Engineer: The target is a DUF1488 domain-containing protein from Burkholderia.

Target sequence: MTNSFGWTYLRRDSDLVFHHQIGSKTFQVQVTHECLGDVFGSDGTREGDEKALSTNMSQIARIATAKALAGAESPLLVTNSDF

Starting minibinder: SSDAEIVRRARQTNIVVHIIYELQRDGIMPKLSQDEFDREASRGLPAFDRFEAELAAAGIPLSAREEDRALYEELKRVLLQ

Analyst: Every structure and outcome here is a computational prediction, not an assay result.

Engineer: F37L: keep or toss, binding-wise?

Analyst: Keep; predicted binding improves. Phe37, on the binder's second helix, rests against target Thr26, which leucine only grazes. The smaller side chain may let its neighbours settle, since binder Gln34 gains a hydrogen bond to Thr26's backbone. F37L enters the working design.

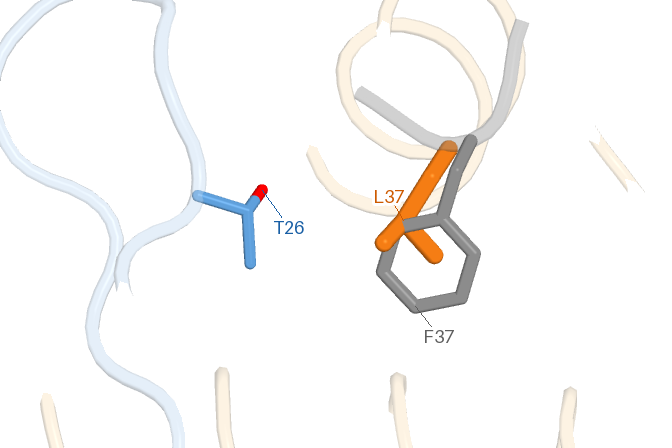
F37L beside target Thr26, with the old side chain gray, the new one orange and target residues blue. The close-ups each come from a single predicted structure, whose polar contacts are dashed; the text goes by what most predictions agree on, which may be fewer bonds.

Engineer: How does D38L+D68K change affinity for the target?

Analyst: The prediction is that it drops. Leucine cannot make binder Asp38's side-chain hydrogen bonds to target Thr26, and the binder shifts. On its third helix, Lys68 still touches target Phe5. Neither mutation can be blamed alone.

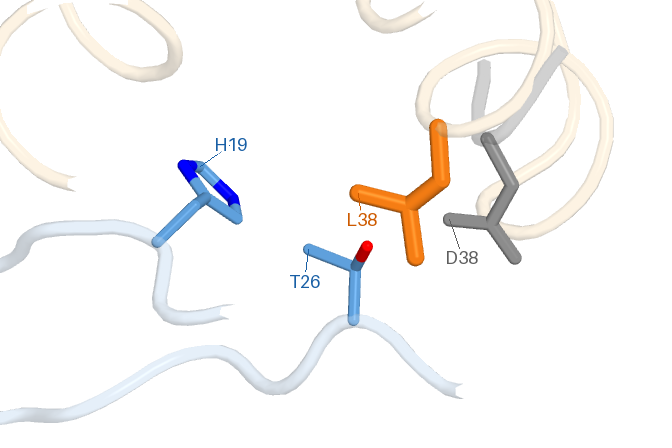
D38L with target His19 and Thr26, the old binder laid onto the new pose.

Engineer: State whether I6E is favourable or unfavourable for binding.

Analyst: Unfavourable, as modelled. Ile6, on the binder's first helix, lies against target Ala61 and Arg62. Glutamate keeps Ala61 and hydrogen-bonds to target Thr65, but that may not repay the cost of partly burying a charge.

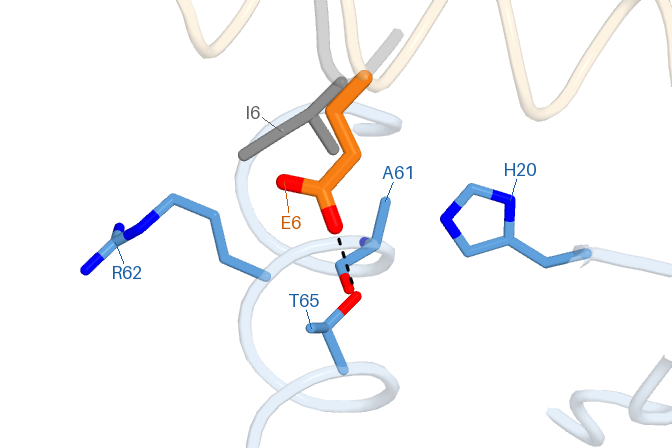
I6E with target His20, Ala61, Arg62 and Thr65.

Engineer: Tell me whether A64L affects how the binder binds the target.

Analyst: It seems to: predicted binding weakens greatly. Ala64, on the binder's third helix, touches target Met1. Leucine may be too bulky, but the complex has no reliable arrangement from which to read new contacts.

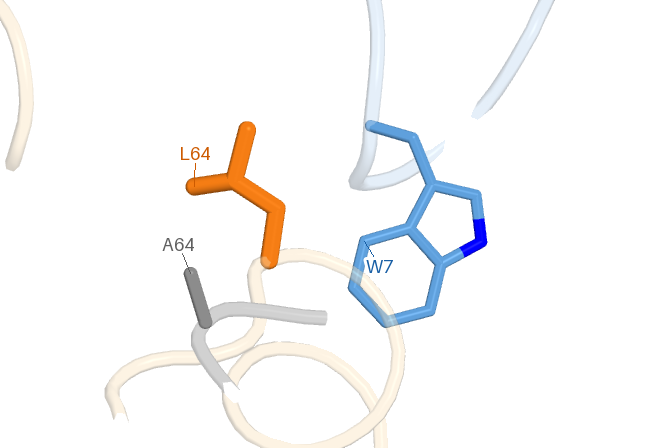
A64L with target Trp7, the old binder laid onto the new pose.

Engineer: T13L: keep or toss?

Analyst: Toss; computed binding worsens. Both side chains sit on the first helix against target His19, His20 and Gln21. Nearby, binder Ala10 loses His20 and binder Ile6 loses target Ala61, suggesting that the larger leucine nudges the helix.

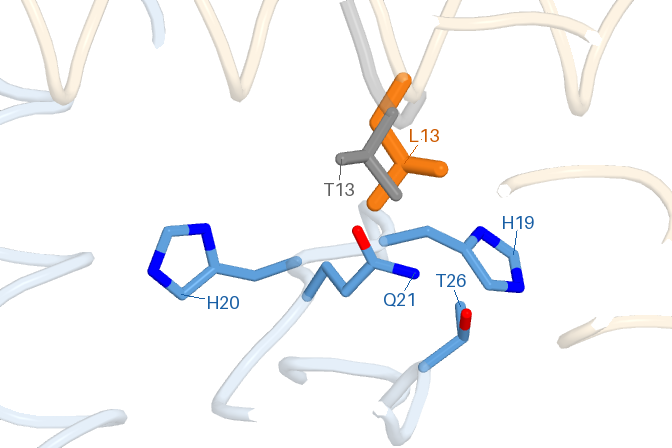
T13L with target His19, His20, Gln21 and Thr26.

Engineer: How does I15T+E67M change affinity?

Analyst: It is expected to rise. On the first helix, threonine keeps isoleucine's contact with target Phe5 and adds hydrogen bonds to target Asn3 and the Gly6 backbone. On the third, methionine meets target Thr2 and Asn3, where glutamate had no lasting partner. Either could contribute, and both join the working design.

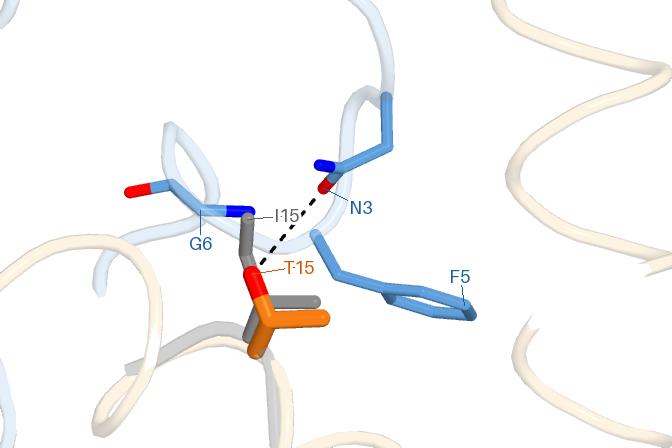
I15T with target Asn3, Phe5 and Gly6.

Engineer: Is A41K favourable or unfavourable for binding?

Analyst: Strongly unfavourable in the prediction. Ala41, on the binder's second helix, just brushes target Gln21 and Thr26. Lysine presses on Thr26, while binder Ser42 and Leu45 lose Gln21, so the long chain probably wedges the surfaces apart.

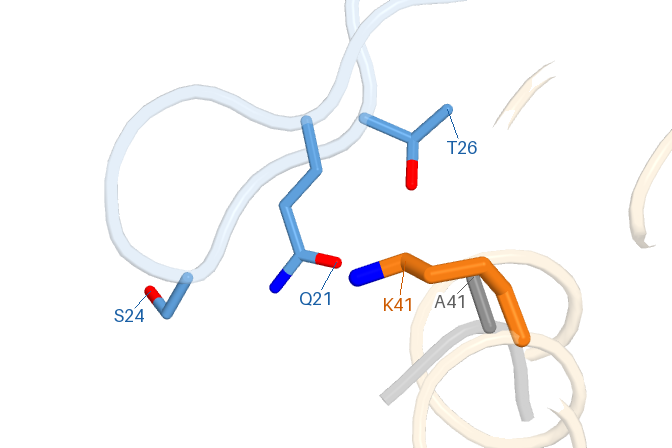
A41K with target Gln21, Ser24 and Thr26.

Engineer: Tell me whether R11M+T13M affects binding.

Analyst: It seems to: modelled binding weakens sharply. On the binder's first helix, Met11 keeps arginine's contact with target Trp7 and adds Gly6, while Met13 keeps threonine's partners. Binder Asn14, however, loses hydrogen bonds to target His19 and the Phe5 backbone. Either mutation might disturb it.

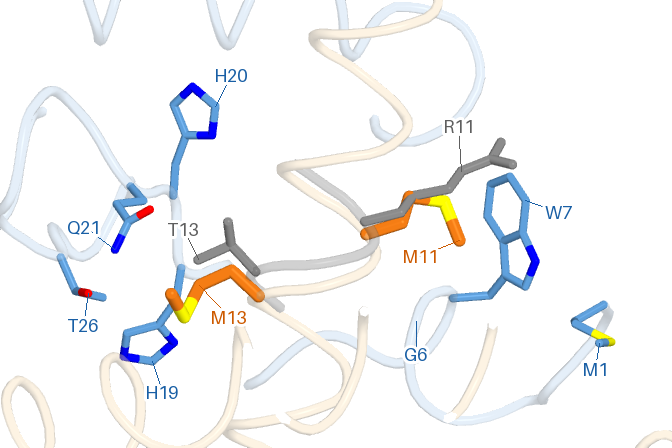
R11M+T13M with target residues including Gly6, Trp7, His19, His20 and Gln21.

Engineer: I6Q: keep or toss?

Analyst: Either. Predicted binding is about the same, so the working design retains Ile6. Glutamine keeps target Ala61 and bonds to target Thr65, as glutamate does, which points to charge as glutamate's problem.

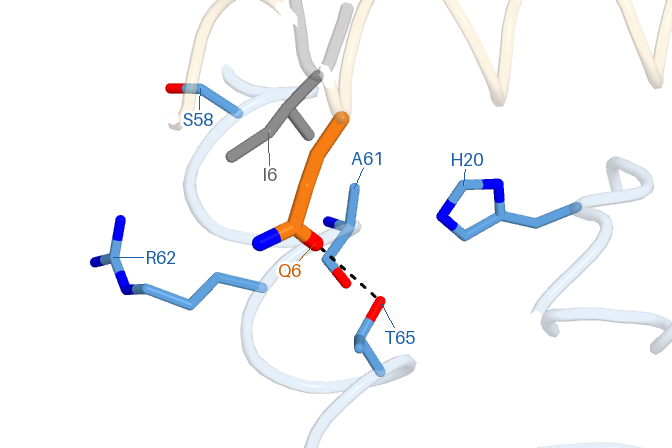
I6Q with target residues including Ala61, Arg62 and Thr65.

Engineer: How does D3Q change affinity?

Analyst: It leaves computed affinity about level. Early in the first helix, glutamine still touches target Ser58 but gives up aspartate's salt bridge to target Arg62, so that bridge looks dispensable. Binder Asp3 stays.

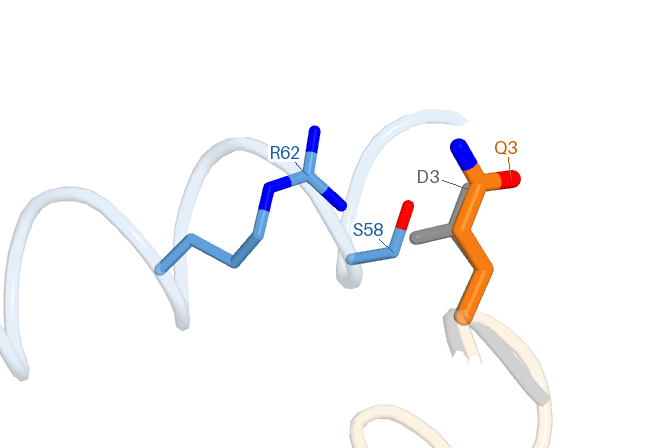
D3Q with target Ser58 and Arg62.

Engineer: State whether A10E+L71Q is favourable or unfavourable.

Analyst: Very unfavourable for predicted binding. Binder Ala10 nestles against target His20 and Met57, and Leu71, on its third helix, meets target Asn3. The mutant cannot be placed with confidence. A large, charged side chain may not fit alanine's space, but this trial doesn't separate the mutations.

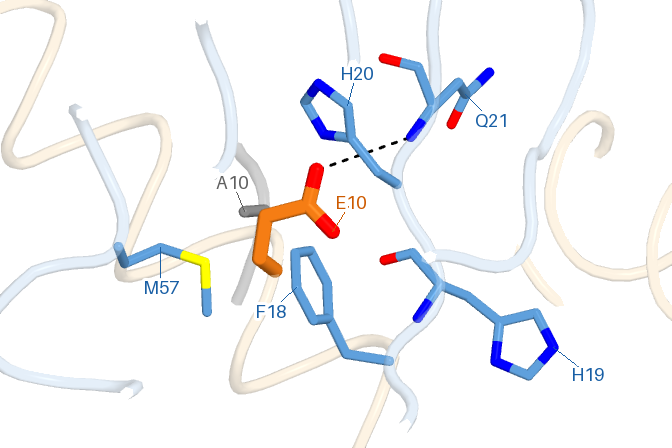
A10E with target residues including Phe18, His20 and Met57.

Engineer: Does D38Q affect binding?

Analyst: It seems to: binding is predicted to weaken. Glutamine stays against target Lys25 but lacks aspartate's hydrogen bond to the target's Thr26 backbone, and binder Gln34 loses its bond there too. The short carboxylate apparently suits that backbone better.

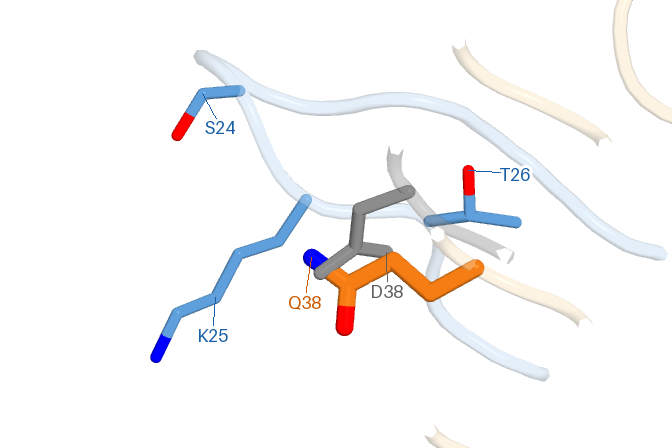
D38Q with target Ser24, Lys25 and Thr26.

Engineer: D38W: keep or toss?

Analyst: Toss; modelled binding is far worse. Tryptophan leaves target Lys25 and Thr26 for a patch including Leu10, His19 and Gln28. The binder moves, and its Val7 loses target Met57 and Ser58. Bulk probably compounds the missing hydrogen bond.

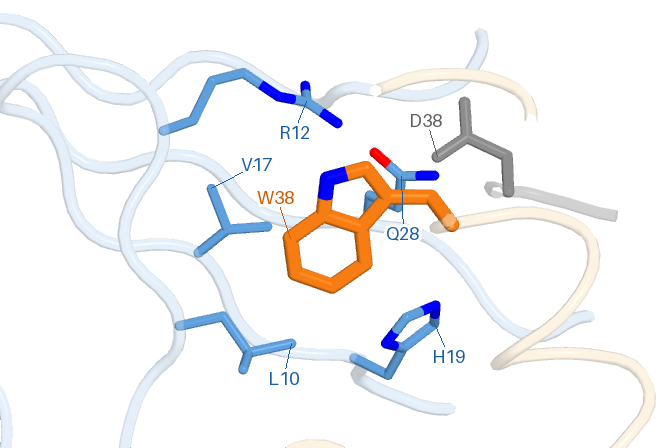
D38W with target Leu10, Arg12, Val17, His19 and Gln28, the old binder laid onto the new pose.

Engineer: How does R11E change affinity?

Analyst: It lowers predicted affinity a great deal. Glutamate still touches target Trp7, but binder Asn14 and Thr15 lose hydrogen bonds to target His19 and Asn3, respectively. Arginine's positive charge may suit the aromatic ring and help steady that loop.

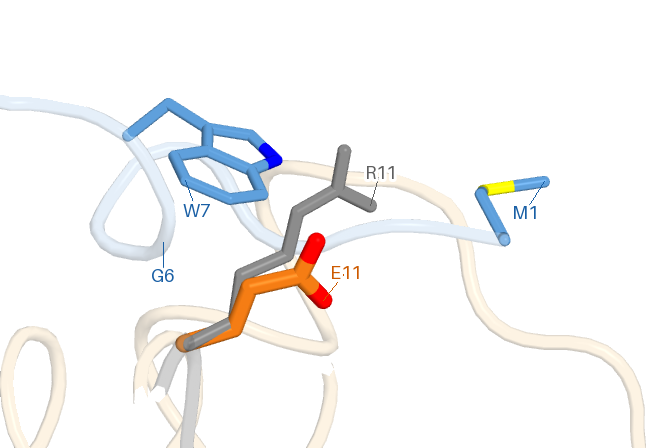
R11E with target Met1, Gly6 and Trp7.

Engineer: Is P46E favourable or unfavourable for binding?

Analyst: Favourable, as computed, and it joins the working design. Neither side chain holds a contact with the target, so direct contacts don't explain it. Removing proline may steady the second helix. Elsewhere, binder Asp68 gains hydrogen bonds to target Asn3 and the Phe5 backbone.

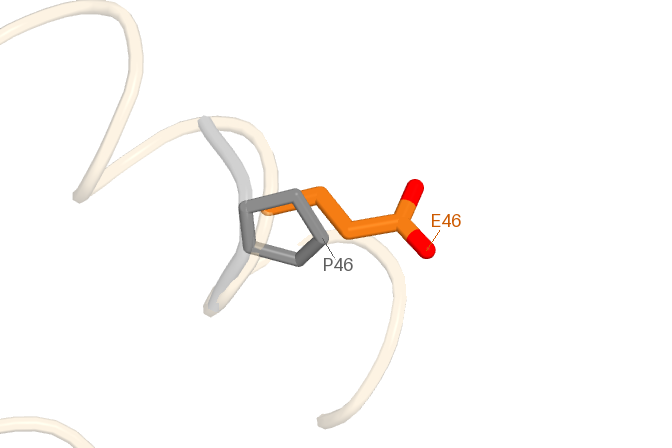
P46E, with no target residue close enough to draw.

Engineer: Tell me whether R11E+T15V affects binding.

Analyst: It seems to: expected binding weakens markedly. Binder Glu11 keeps target Trp7. Valine, lacking threonine's hydroxyl, loses the hydrogen bonds to target Asn3 and Gly6 and hardly reaches Phe5. R11E is already very costly alone, so valine's share is uncertain.

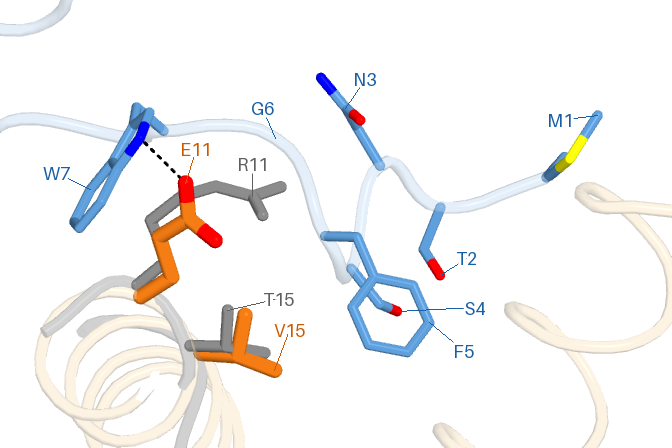
R11E+T15V with target Met1 through Trp7.

Engineer: S42A+M67A: keep or toss?

Analyst: Either. Modelled binding hardly changes, and the working design stays as it is. Binder Ala42 lacks serine's hydrogen bond to target Gln21, while binder Ala67 keeps target Asn3 but loses Met1. Binder Phe51, Glu52 and Leu71 form new contacts with Met1, perhaps compensating.

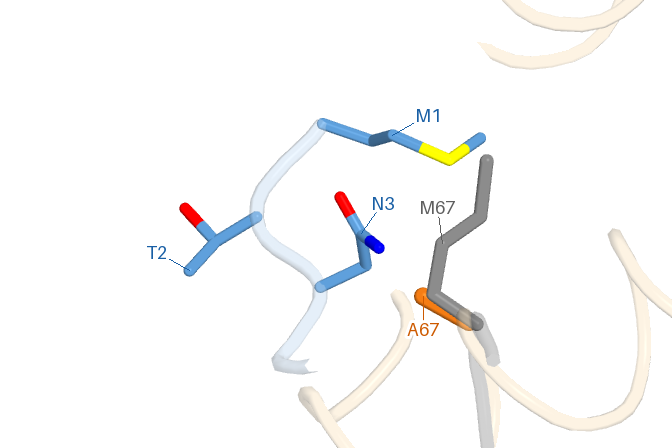
M67A with target Met1, Thr2 and Asn3.

Engineer: How does D68N change affinity?

Analyst: Predicted affinity falls steeply. Binder Asp68 hydrogen-bonds to target Asn3 and Ser4 and to the backbone of Ser4 and Phe5, whereas asparagine merely rests on Phe5. Swapping a charged acceptor for a neutral amide probably undoes that network.

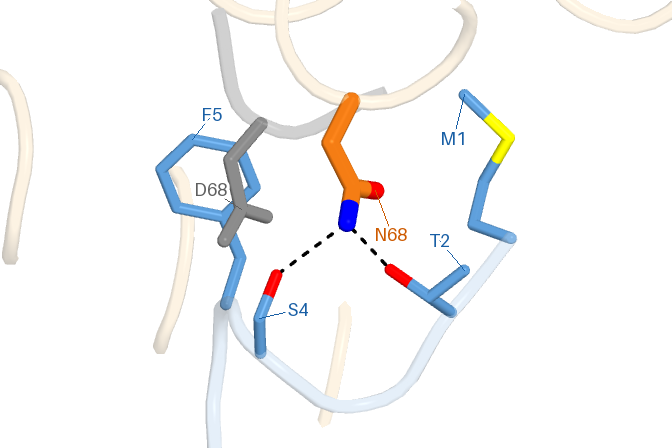
D68N with target Met1, Thr2, Ser4 and Phe5, the old binder laid onto the new pose.

Engineer: State whether S1K+T15D is favourable or unfavourable.

Analyst: Highly unfavourable for computed binding. At the binder's tip, Lys1 keeps serine's backbone hydrogen bond to target Arg62. Binder Asp15 touches target Phe5 and Trp7 but loses threonine's bonds to Asn3 and Gly6. Replacing a hydroxyl donor with a charge is the likelier cause, though it isn't isolated.

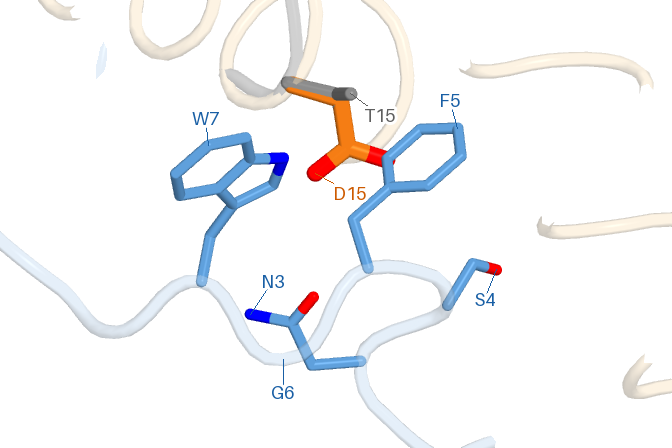
T15D with target Asn3 through Trp7.

Engineer: Which design comes out best overall?

Analyst: The one carrying I15T+F37L+P46E+E67M. It is predicted to bind far better than the start, with a confidently modelled interface.

Its sequence: SSDAEIVRRARQTNTVVHIIYELQRDGIMPKLSQDELDREASRGLEAFDRFEAELAAAGIPLSAREMDRALYEELKRVLLQ

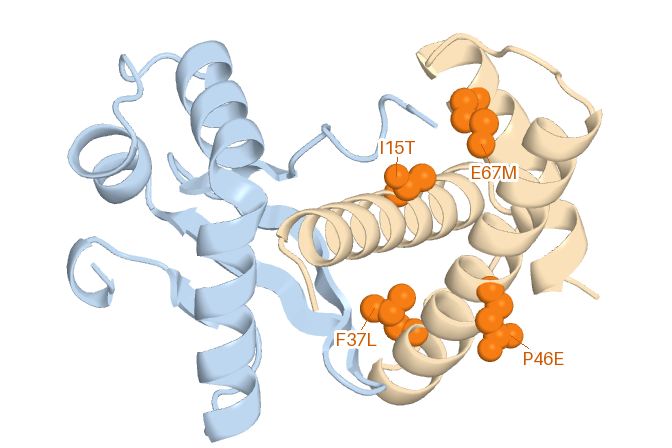
The final complex, with the target pale blue, the binder pale orange and side chains that differ from the start as orange spheres.

Engineer: What does this target want from a binder?

Analyst: The predictions favour hydrogen-bond partners for the target's N-terminal loop: on the binder, a carboxylate at 68, Asn14's amide and probably Thr15's hydroxyl, with Arg11 against target Trp7. Along the target's strands, they favour binder Asp38 bonding to target Thr26's backbone, leucine over phenylalanine at 37, and compact side chains at 13 and 41. Alanine also seems preferred at binder positions 10 and 64, on less certain structural evidence. Away from the interface, glutamate does better than proline at 46.

Binder positions 3 and 6 tolerate glutamine, and 42 and 67 tolerate alanine together. The predictions argue against negative charge at 6 or 11, and possibly at 10 or 15, against bulk where small residues meet the target, and against replacing binder Asp38 or Asp68, even with a similar amide.